# Side-chain replacements in a minibinder against glutaconyl-CoA decarboxylase subunit gamma

A methionine stands just after the biotin-carrying lysine of glutaconyl-CoA decarboxylase subunit gamma, the Bacillota protein that served here as the target of an 83-residue minibinder. All structures and effects on binding were computed, not measured, and rest on how favorably a structure prediction judged each interface.

Target sequence: MKKFNVTVNGKSYAVEVEEVGAGQGGFTYAPVQQSPAVQATPAPASSAPAPKSLEPKTAPAPKAPESPVSGELLTAPMPGTILDIKVTEGQAVKAGELILILEAMKMENEIVSPKDGVVNKIHTSKSSTVSTGEPLVTIG

Starting binder sequence: SHHHLYRMKVPIPISKKILKEVKILARRMRRNGERNGMNVTFKLDEKNLVLTAEIISEASEEQMLMFITNMIYQIQMLEKAKQ

A model of the two together, with the target as the first chain:
């Protein structure tokens, strides 16, 4: 039996793994304690780049669609590819309703709504690749 | 290559506020696991507010950990929605 921790959003969860059919041996194993004693001593001497074009052309202003109050932002829990999006903007959804399918490590991972609400914005598209933390959908 | 069967077990503390929603999530996650070759079982202890997930699979340790990570993430989203 092997024991370790999984950390998700800064919270740790104990995980036990054993091979089925192997002899069951009792064992005591201290959890791995890793304290990276990392001290950020050097100030990075990165000069601020002097990017020009701080003013893009007067295209339509990007929406300021921060909706921290109006909805829950669903983000990607892991890197992968969006296989399908099962909802449309404006659609009413219930807690537990399937929103989209994310393929990661050759597995289809279902992402569901955490609450009743309305799909306010879909930030991704089918066949797009996403990184951990990338916005997917806002449920209002 | 991988004819070894593994059992992975994780107790997940939950709040009382999400008991209804977590049952719905657990049912869906069990079905999702089955589609990916994982036998997933959930036991909900409503007195102690712990959901225990157990996976039995020939999947790699990394795949089982990814499934657990996704499940934990979605439980955290339920908790956040109920704050």
């Amino acid at each position: 039996m092997k024991k370790f921790n999984v950390t998700v959003n800064g919270k740790s969860y104990a995980v036990e793994v054993e091979e089925v059919g192997a002899g069951q041996g009792g064992f005591t194993y201290a959890p791995v304690q890793q304290s990276p004693a990392v001290q950020a001593t050097p100030a990075p001497a990165s000069s601020a780049p002097a990017p020009k074009s701080l003013e893009p052309k007067t295209a339509p202003a990007p929406k300021a669609p921060e909706s921290p109050v109006s909805g829950e932002l669903l983000t990607a829990p892991m890197p992968g590819t969006i296989l399908d999006i099962k909802v449309t903007e404006g659609q009413a959804v219930k807690a537990g309703e399937l929103i989209l399918i994310l393929e990661a490590m050759k597995m289809e991972n279902e992402i569901v709504s955490p609450k009743d609400g309305v799909v306010n914005k879909i930030h991704t598209s089918k066949s797009s690749t996403v990184s951990t933390g990338e916005p997917l959908v806002t449920i209002g | 290559s991988h004819h070894h069967l593994y059992r992975m077990k994780v107790p997940i503390p939950i709040s009382k506020k999400i008991l209804k929603e977590v049952k719905i999530l657990a049912r869906r996650m069990r079905r999702n696991g089955e589609r990916n070759g994982m036998n997933v079982t959930f036991k909900l202890d409503e007195k102690n507010l712990v959901l225990t997930a157990e996976i039995i699979s020939e999947a790699s340790e990394e795949q089982m950990l990814m499934f657990i990570t996704n499940m934990i993430y979605q439980i955290q989203m339920l908790e956040k929605a109920k704050q």

The binder's first strand paired with the target strand around E16 and E18. Its first helix faced target residues M107, the methionine in question, through V112, while its second helix spanned both regions. Each design was made from, and compared with, the best one so far, called the baseline. All replacements were in the binder.

## N32L

N32L, in the first helix, was predicted to impair binding. The asparagine had hydrogen-bonded to the backbone of target E108 and E110, whereas leucine could only rest against E110. Binder N36 also lost its bond to E108, suggesting that this exposed backbone was better served by a polar neighbor.

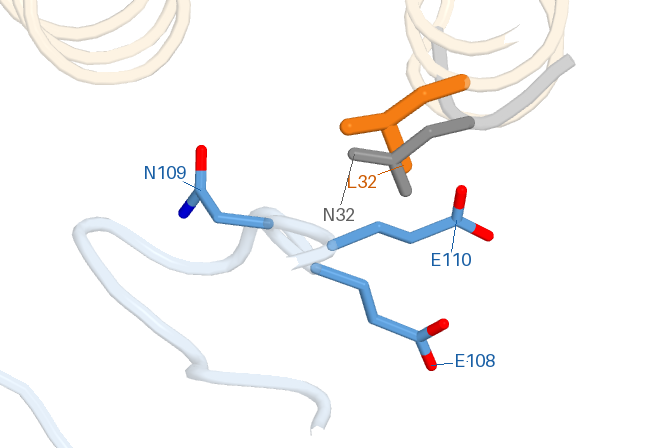
N32L beside target E108, N109 and E110, with the old side chain in gray, the new one in orange and target residues in blue. Throughout, dashed lines are the polar contacts of just the one model drawn; the description keeps to bonds found in a majority of the models.

## R28Y

A predicted loss followed R28Y, a turn earlier in the same helix. Tyrosine preserved the hydrogen bond to the backbone of target G96 but gave up arginine's salt bridge with E110 and its contact with V112. A long, positively charged side chain probably suited this acidic spot better.

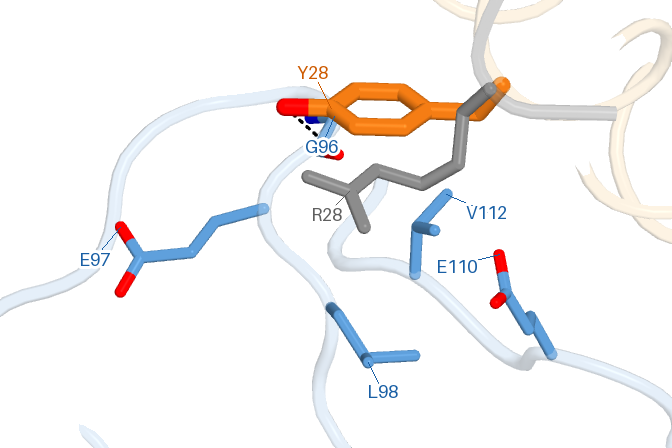
R28Y with target G96, L98, E110 and V112.

## Y6R and Q74N

Together, Y6R and Q74N were expected to enhance affinity, and this design became the baseline. In the first strand, tyrosine had merely lain against target E19, whereas arginine formed a salt bridge with it. In the second helix, the shorter asparagine kept glutamine's hydrogen bonds to the backbone of target E110 and V112, while its packing shifted from I111 to V112. Charge pairing offered a plausible explanation, although this design alone could not separate the replacements.

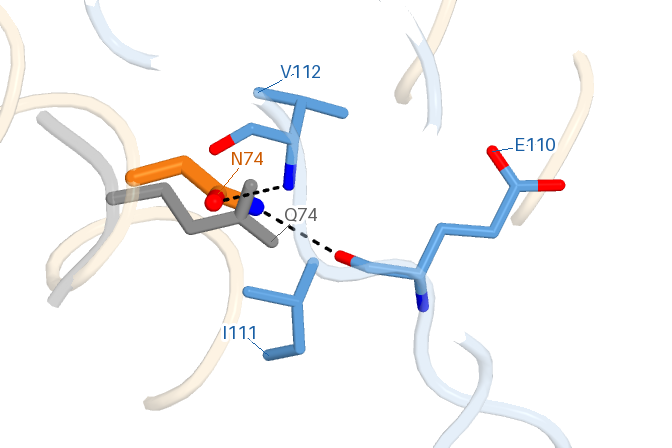
Q74N with target E110, I111 and V112.

## M8N

M8N was expected to reduce affinity. Both side chains reached target V15 and V17 from the first strand, but a small polar amide was presumably a poorer cover for these valines than methionine. Nearby, binder E61 lost its contacts with target K2 and F4, and binder L65 left V15.

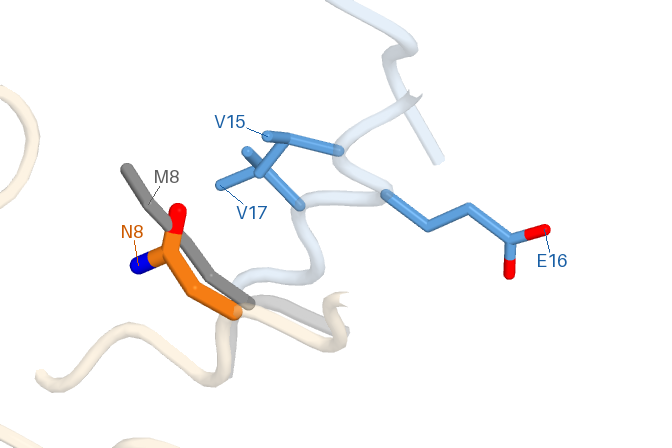
M8N facing target V15, E16 and V17.

## V10W and Y73N

Combining V10W with Y73N produced a large predicted loss. Tryptophan still met target V15 from the first strand, though with far more bulk than valine. In the second helix, asparagine stayed near target P77 and bonded to N9, but lacked tyrosine's contact with I111 and its hydrogen bond to the T75 backbone. Crowding in the strand or removal of the ring could have been responsible.

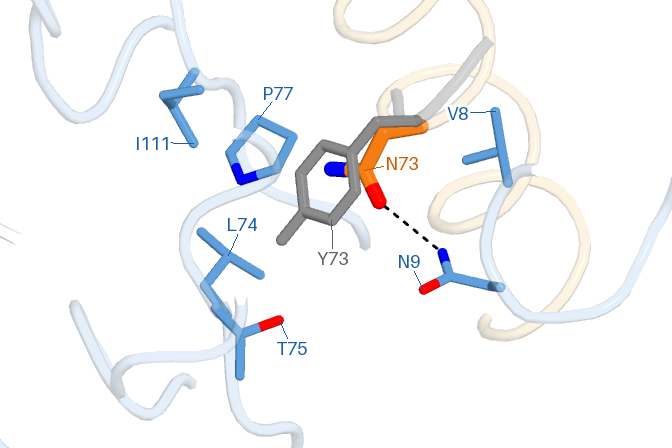
Y73N among target N9, T75, P77 and I111.

## L49G

Predicted binding was essentially unchanged by L49G. This position in the third strand had no persistent contact with the target as either leucine or glycine, consistent with the lack of effect. The baseline kept leucine.

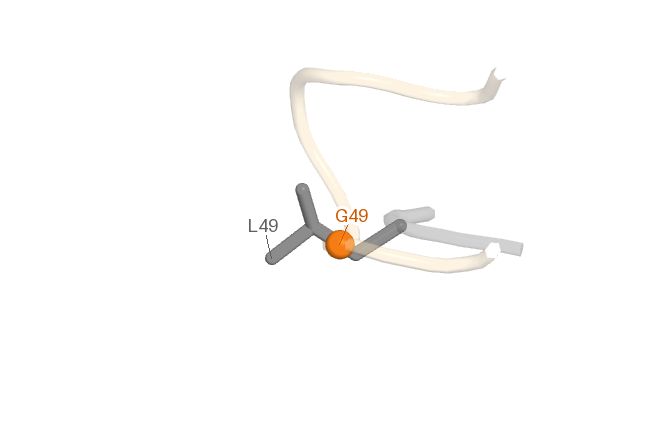
L49G, with no target residue near enough to be shown.

## K9R

K9R made no appreciable difference to expected affinity and was not retained. This first-strand residue paired with target E16 through a main-chain hydrogen bond, which either basic residue could supply.

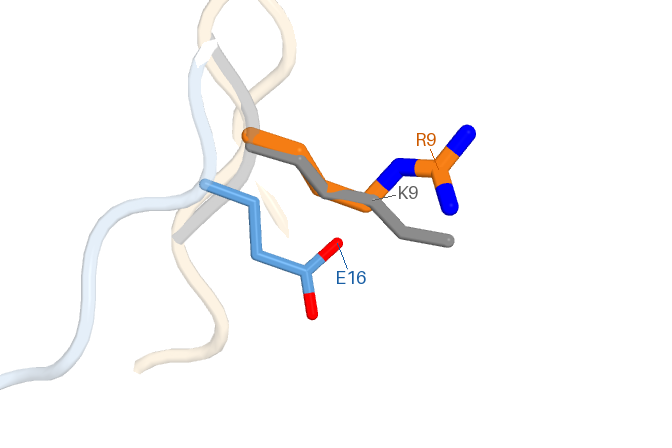
K9R opposite target E16.

## N74Q

Restoring glutamine with N74Q left predicted binding about level with the baseline, which kept asparagine. Either amide bonded to the backbone of target E110 and V112, and packing simply returned from V112 to I111. Because this design still contained R6, it pointed to Y6R as the main source of the earlier predicted gain.

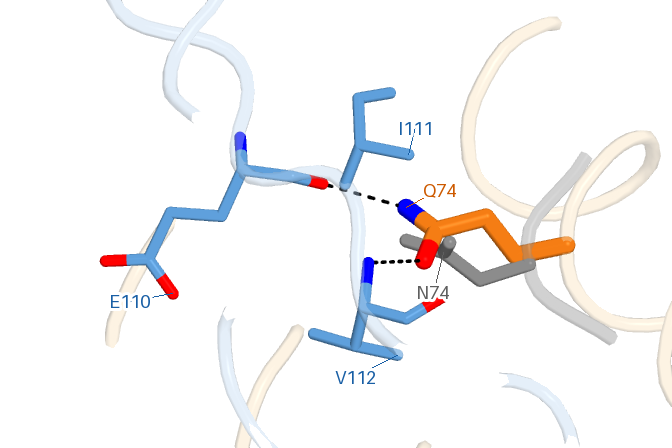
N74Q alongside target E110, I111 and V112.

## N36A and L65M

N36A with L65M was predicted to impair binding severely. In the first helix, asparagine had contacted target M107 and bonded to the E108 backbone, while alanine only grazed K106 and M107. In the second helix, methionine kept leucine's contact with target F4 but exchanged V15 for V6. Binder R28 and N32 also each lost a bond to the target backbone. Loosening of the first helix was one possible cause, but neither replacement was isolated.

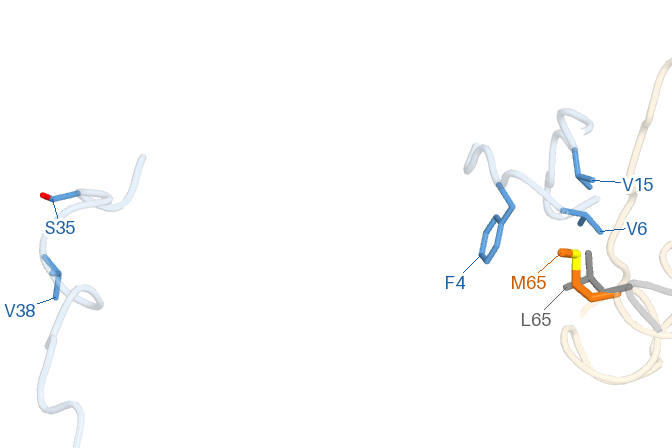
L65M near target F4, V6 and V15.

## L78M

L78M brought a predicted gain and was carried into the new baseline. Near the end of the second helix, leucine and methionine both lay against target P114. The more flexible methionine may have fitted the proline ring better, but the contacts did not explain the gain. Indeed, binder N32 lost its bond to the backbone of target E110.

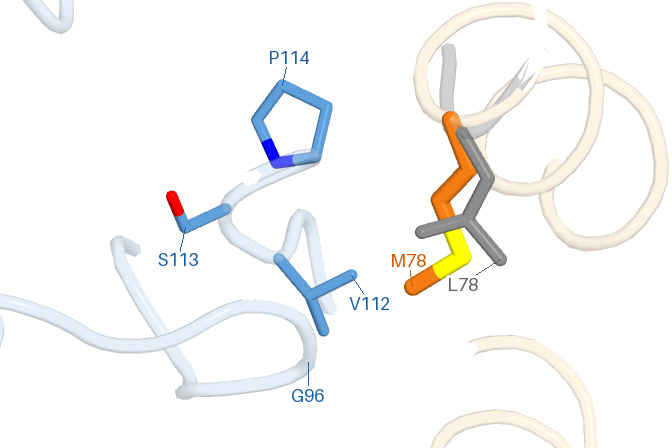
L78M next to target V112, S113 and P114.

## K9R and N32L

When K9R and N32L were combined, expected affinity hardly moved, and the baseline stood. Arginine now added a salt bridge to its main-chain pairing with target E16. Leucine touched target E108 and E110, but neither it nor binder N36 bonded to the E108 backbone. The salt bridge may have offset the cost seen earlier for N32L. Alternatively, the asparagine may have mattered less in a baseline where it had already released the E110 backbone.

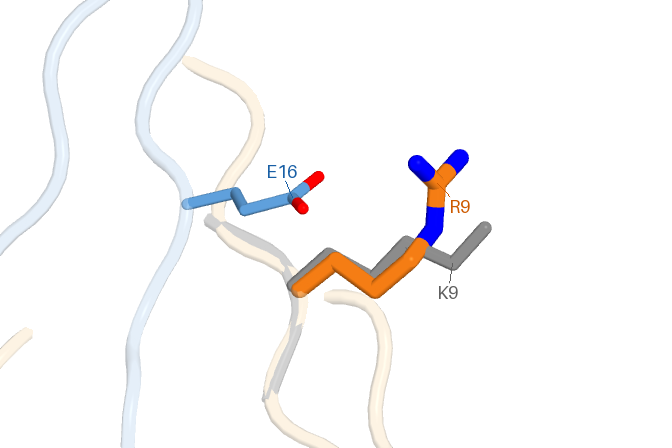
K9R and its target partner E16.

## N36L

On its own, N36L was expected to reduce affinity sharply. Leucine maintained contact with target M107 but could not replace the side-chain hydrogen bond to the E108 backbone. Binder N32 lost its bond there too, and binder M66 left target A104. The preceding design had lacked the same hydrogen bonds without a net penalty, so their absence could not fully explain this result. Asparagine's compact, polar shape probably mattered as well.

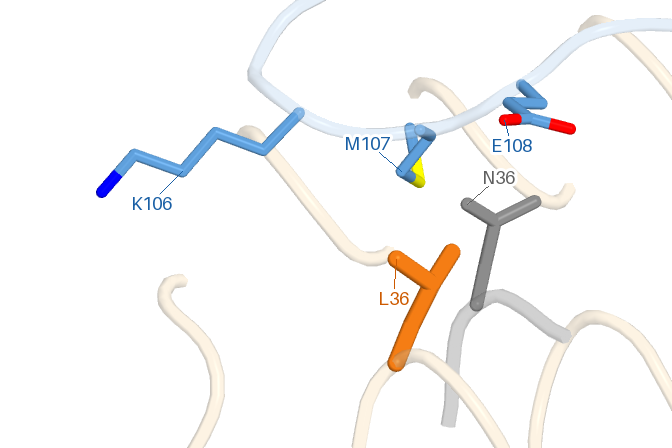
N36L against target K106, M107 and E108.

## Q63W and F67K

A large predicted loss came with Q63W and F67K, both in the second helix. Tryptophan remained against target M105 and M107 but lacked glutamine's hydrogen bond to the M105 backbone. Lysine contacted M107, which phenylalanine had only brushed. Binder N32, N36 and N74 all lost contacts, suggesting that the added bulk, the new charge or both had unsettled the helices around the target's methionines.

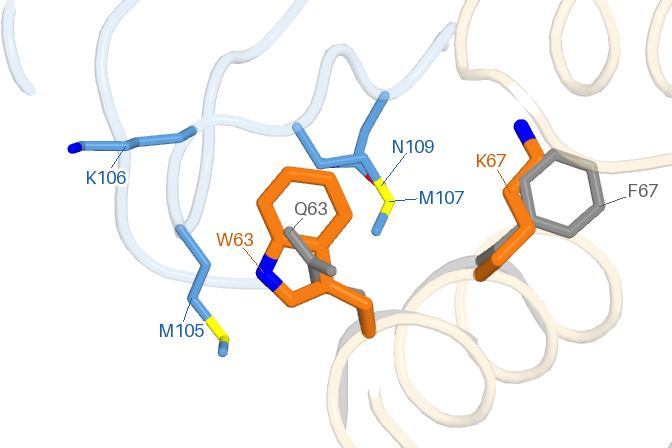
Q63W and F67K around target M105, M107 and N109.

## V10M and T69Y

The pair V10M and T69Y was predicted to impair binding. Methionine, like valine, met target V15. In the second helix, tyrosine kept threonine's contact with target V8 but touched P77 instead of the target's M78. Both side chains had grown, so crowding was conceivable, though the contacts identified no clear cause.

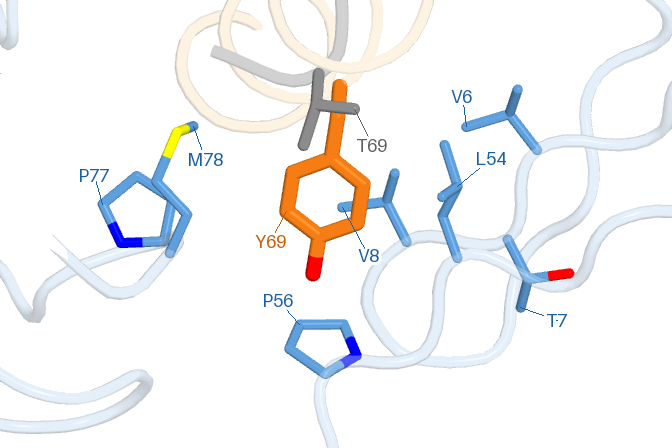
T69Y among target V8, P77 and M78.

## R6W and N32S

Expected affinity fell with R6W and N32S. Tryptophan spread across target V17, E18 and E19 but sacrificed the salt bridge with E19. Serine still touched target E110, without asparagine's bond to the E108 backbone. Each replacement removed a polar interaction, and the broader aromatic contact apparently did not compensate.

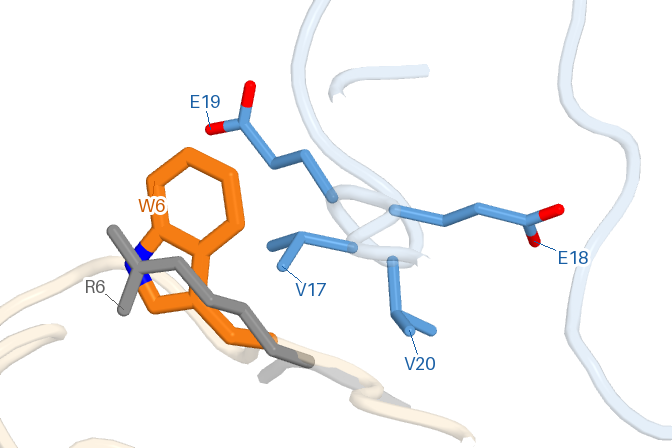
R6W along target V17, E18 and E19.

## R35M and N36L

R35M together with N36L gave a large predicted loss, and the complex could not be modelled reliably enough to assign new contacts. These first-helix replacements removed the charge that had paired with target E110 and the amide that had bonded to the E108 backbone. N36L alone had already been very unfavorable, so the contribution of R35M remained unknown.

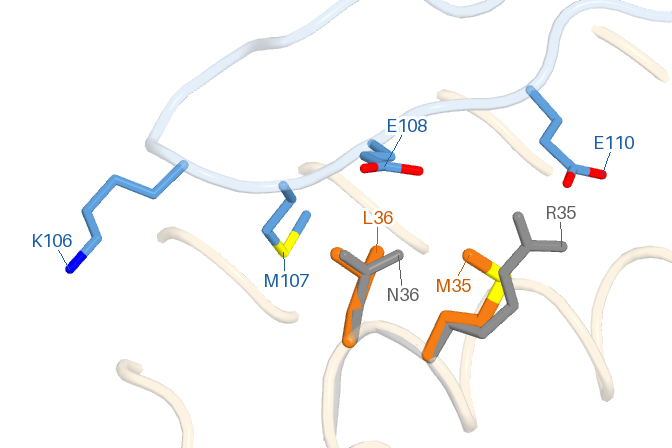
R35M and N36L, overlaid on the baseline's pose, near target M107, E108 and E110.

## M29E and Y73F

M29E with Y73F was expected to reduce affinity. In the first helix, methionine had only skimmed target E110, and glutamate made no lasting contact. Phenylalanine preserved tyrosine's packing against target T75, P77 and I111 but lacked the hydroxyl that bonded to the T75 backbone. That missing bond, or a new negative charge near E110, could have accounted for the loss.

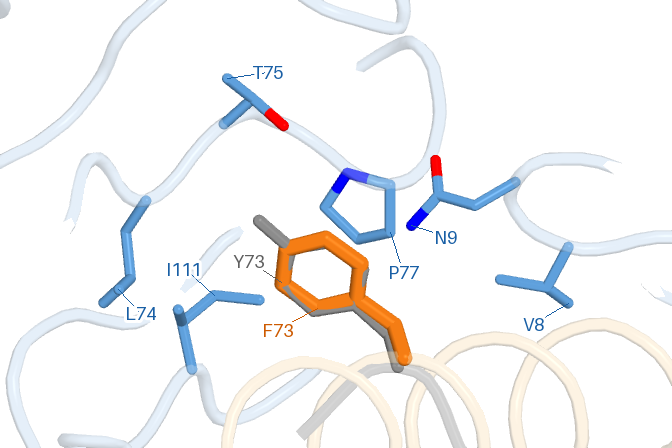
Y73F with target T75, P77 and I111.

## The resulting binder

The best design carried Y6R, Q74N and L78M. Its interface was modelled with confidence, and it was predicted to bind far better than the starting design.

Final binder sequence: SHHHLRRMKVPIPISKKILKEVKILARRMRRNGERNGMNVTFKLDEKNLVLTAEIISEASEEQMLMFITNMIYNIQMMEKAKQ

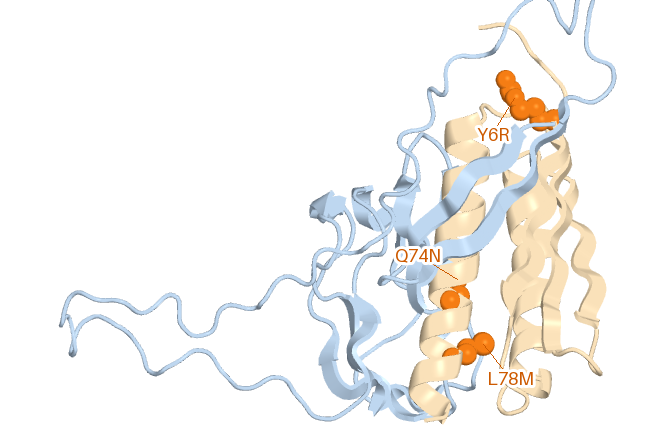
The whole final complex, with the target in pale blue, the binder in pale orange and side chains that differ from the start as orange spheres.

## What the predictions favored at this site

Along the binder's first strand, the predictions favored arginine at position 6, opposite target E19, and hydrophobic M8 over the target's valines. Position 9 paired through its main chain and accepted lysine or arginine. Enlarging V10 was unfavorable both times, although it was never tested alone.

In the first helix, they favored polar side chains facing the target's acidic residues and exposed backbone. R28 and R35 paired with target E110, while N32 and N36 bonded to the backbone of E108. N36 appeared the least tolerant, since every design that replaced it suffered a large predicted loss. The preference for N32 was less consistent.

In the second helix, they favored methionine at position 78 against target P114 and either amide at position 74. Q63 and Y73 combined packing with hydrogen bonds to the target backbone and seemed worth keeping, though the evidence came only from paired replacements. The main changes to avoid were a polar residue over the target's valines, and nonpolar or bulky residues in place of those that supplied salt bridges and backbone hydrogen bonds, especially beside target M107.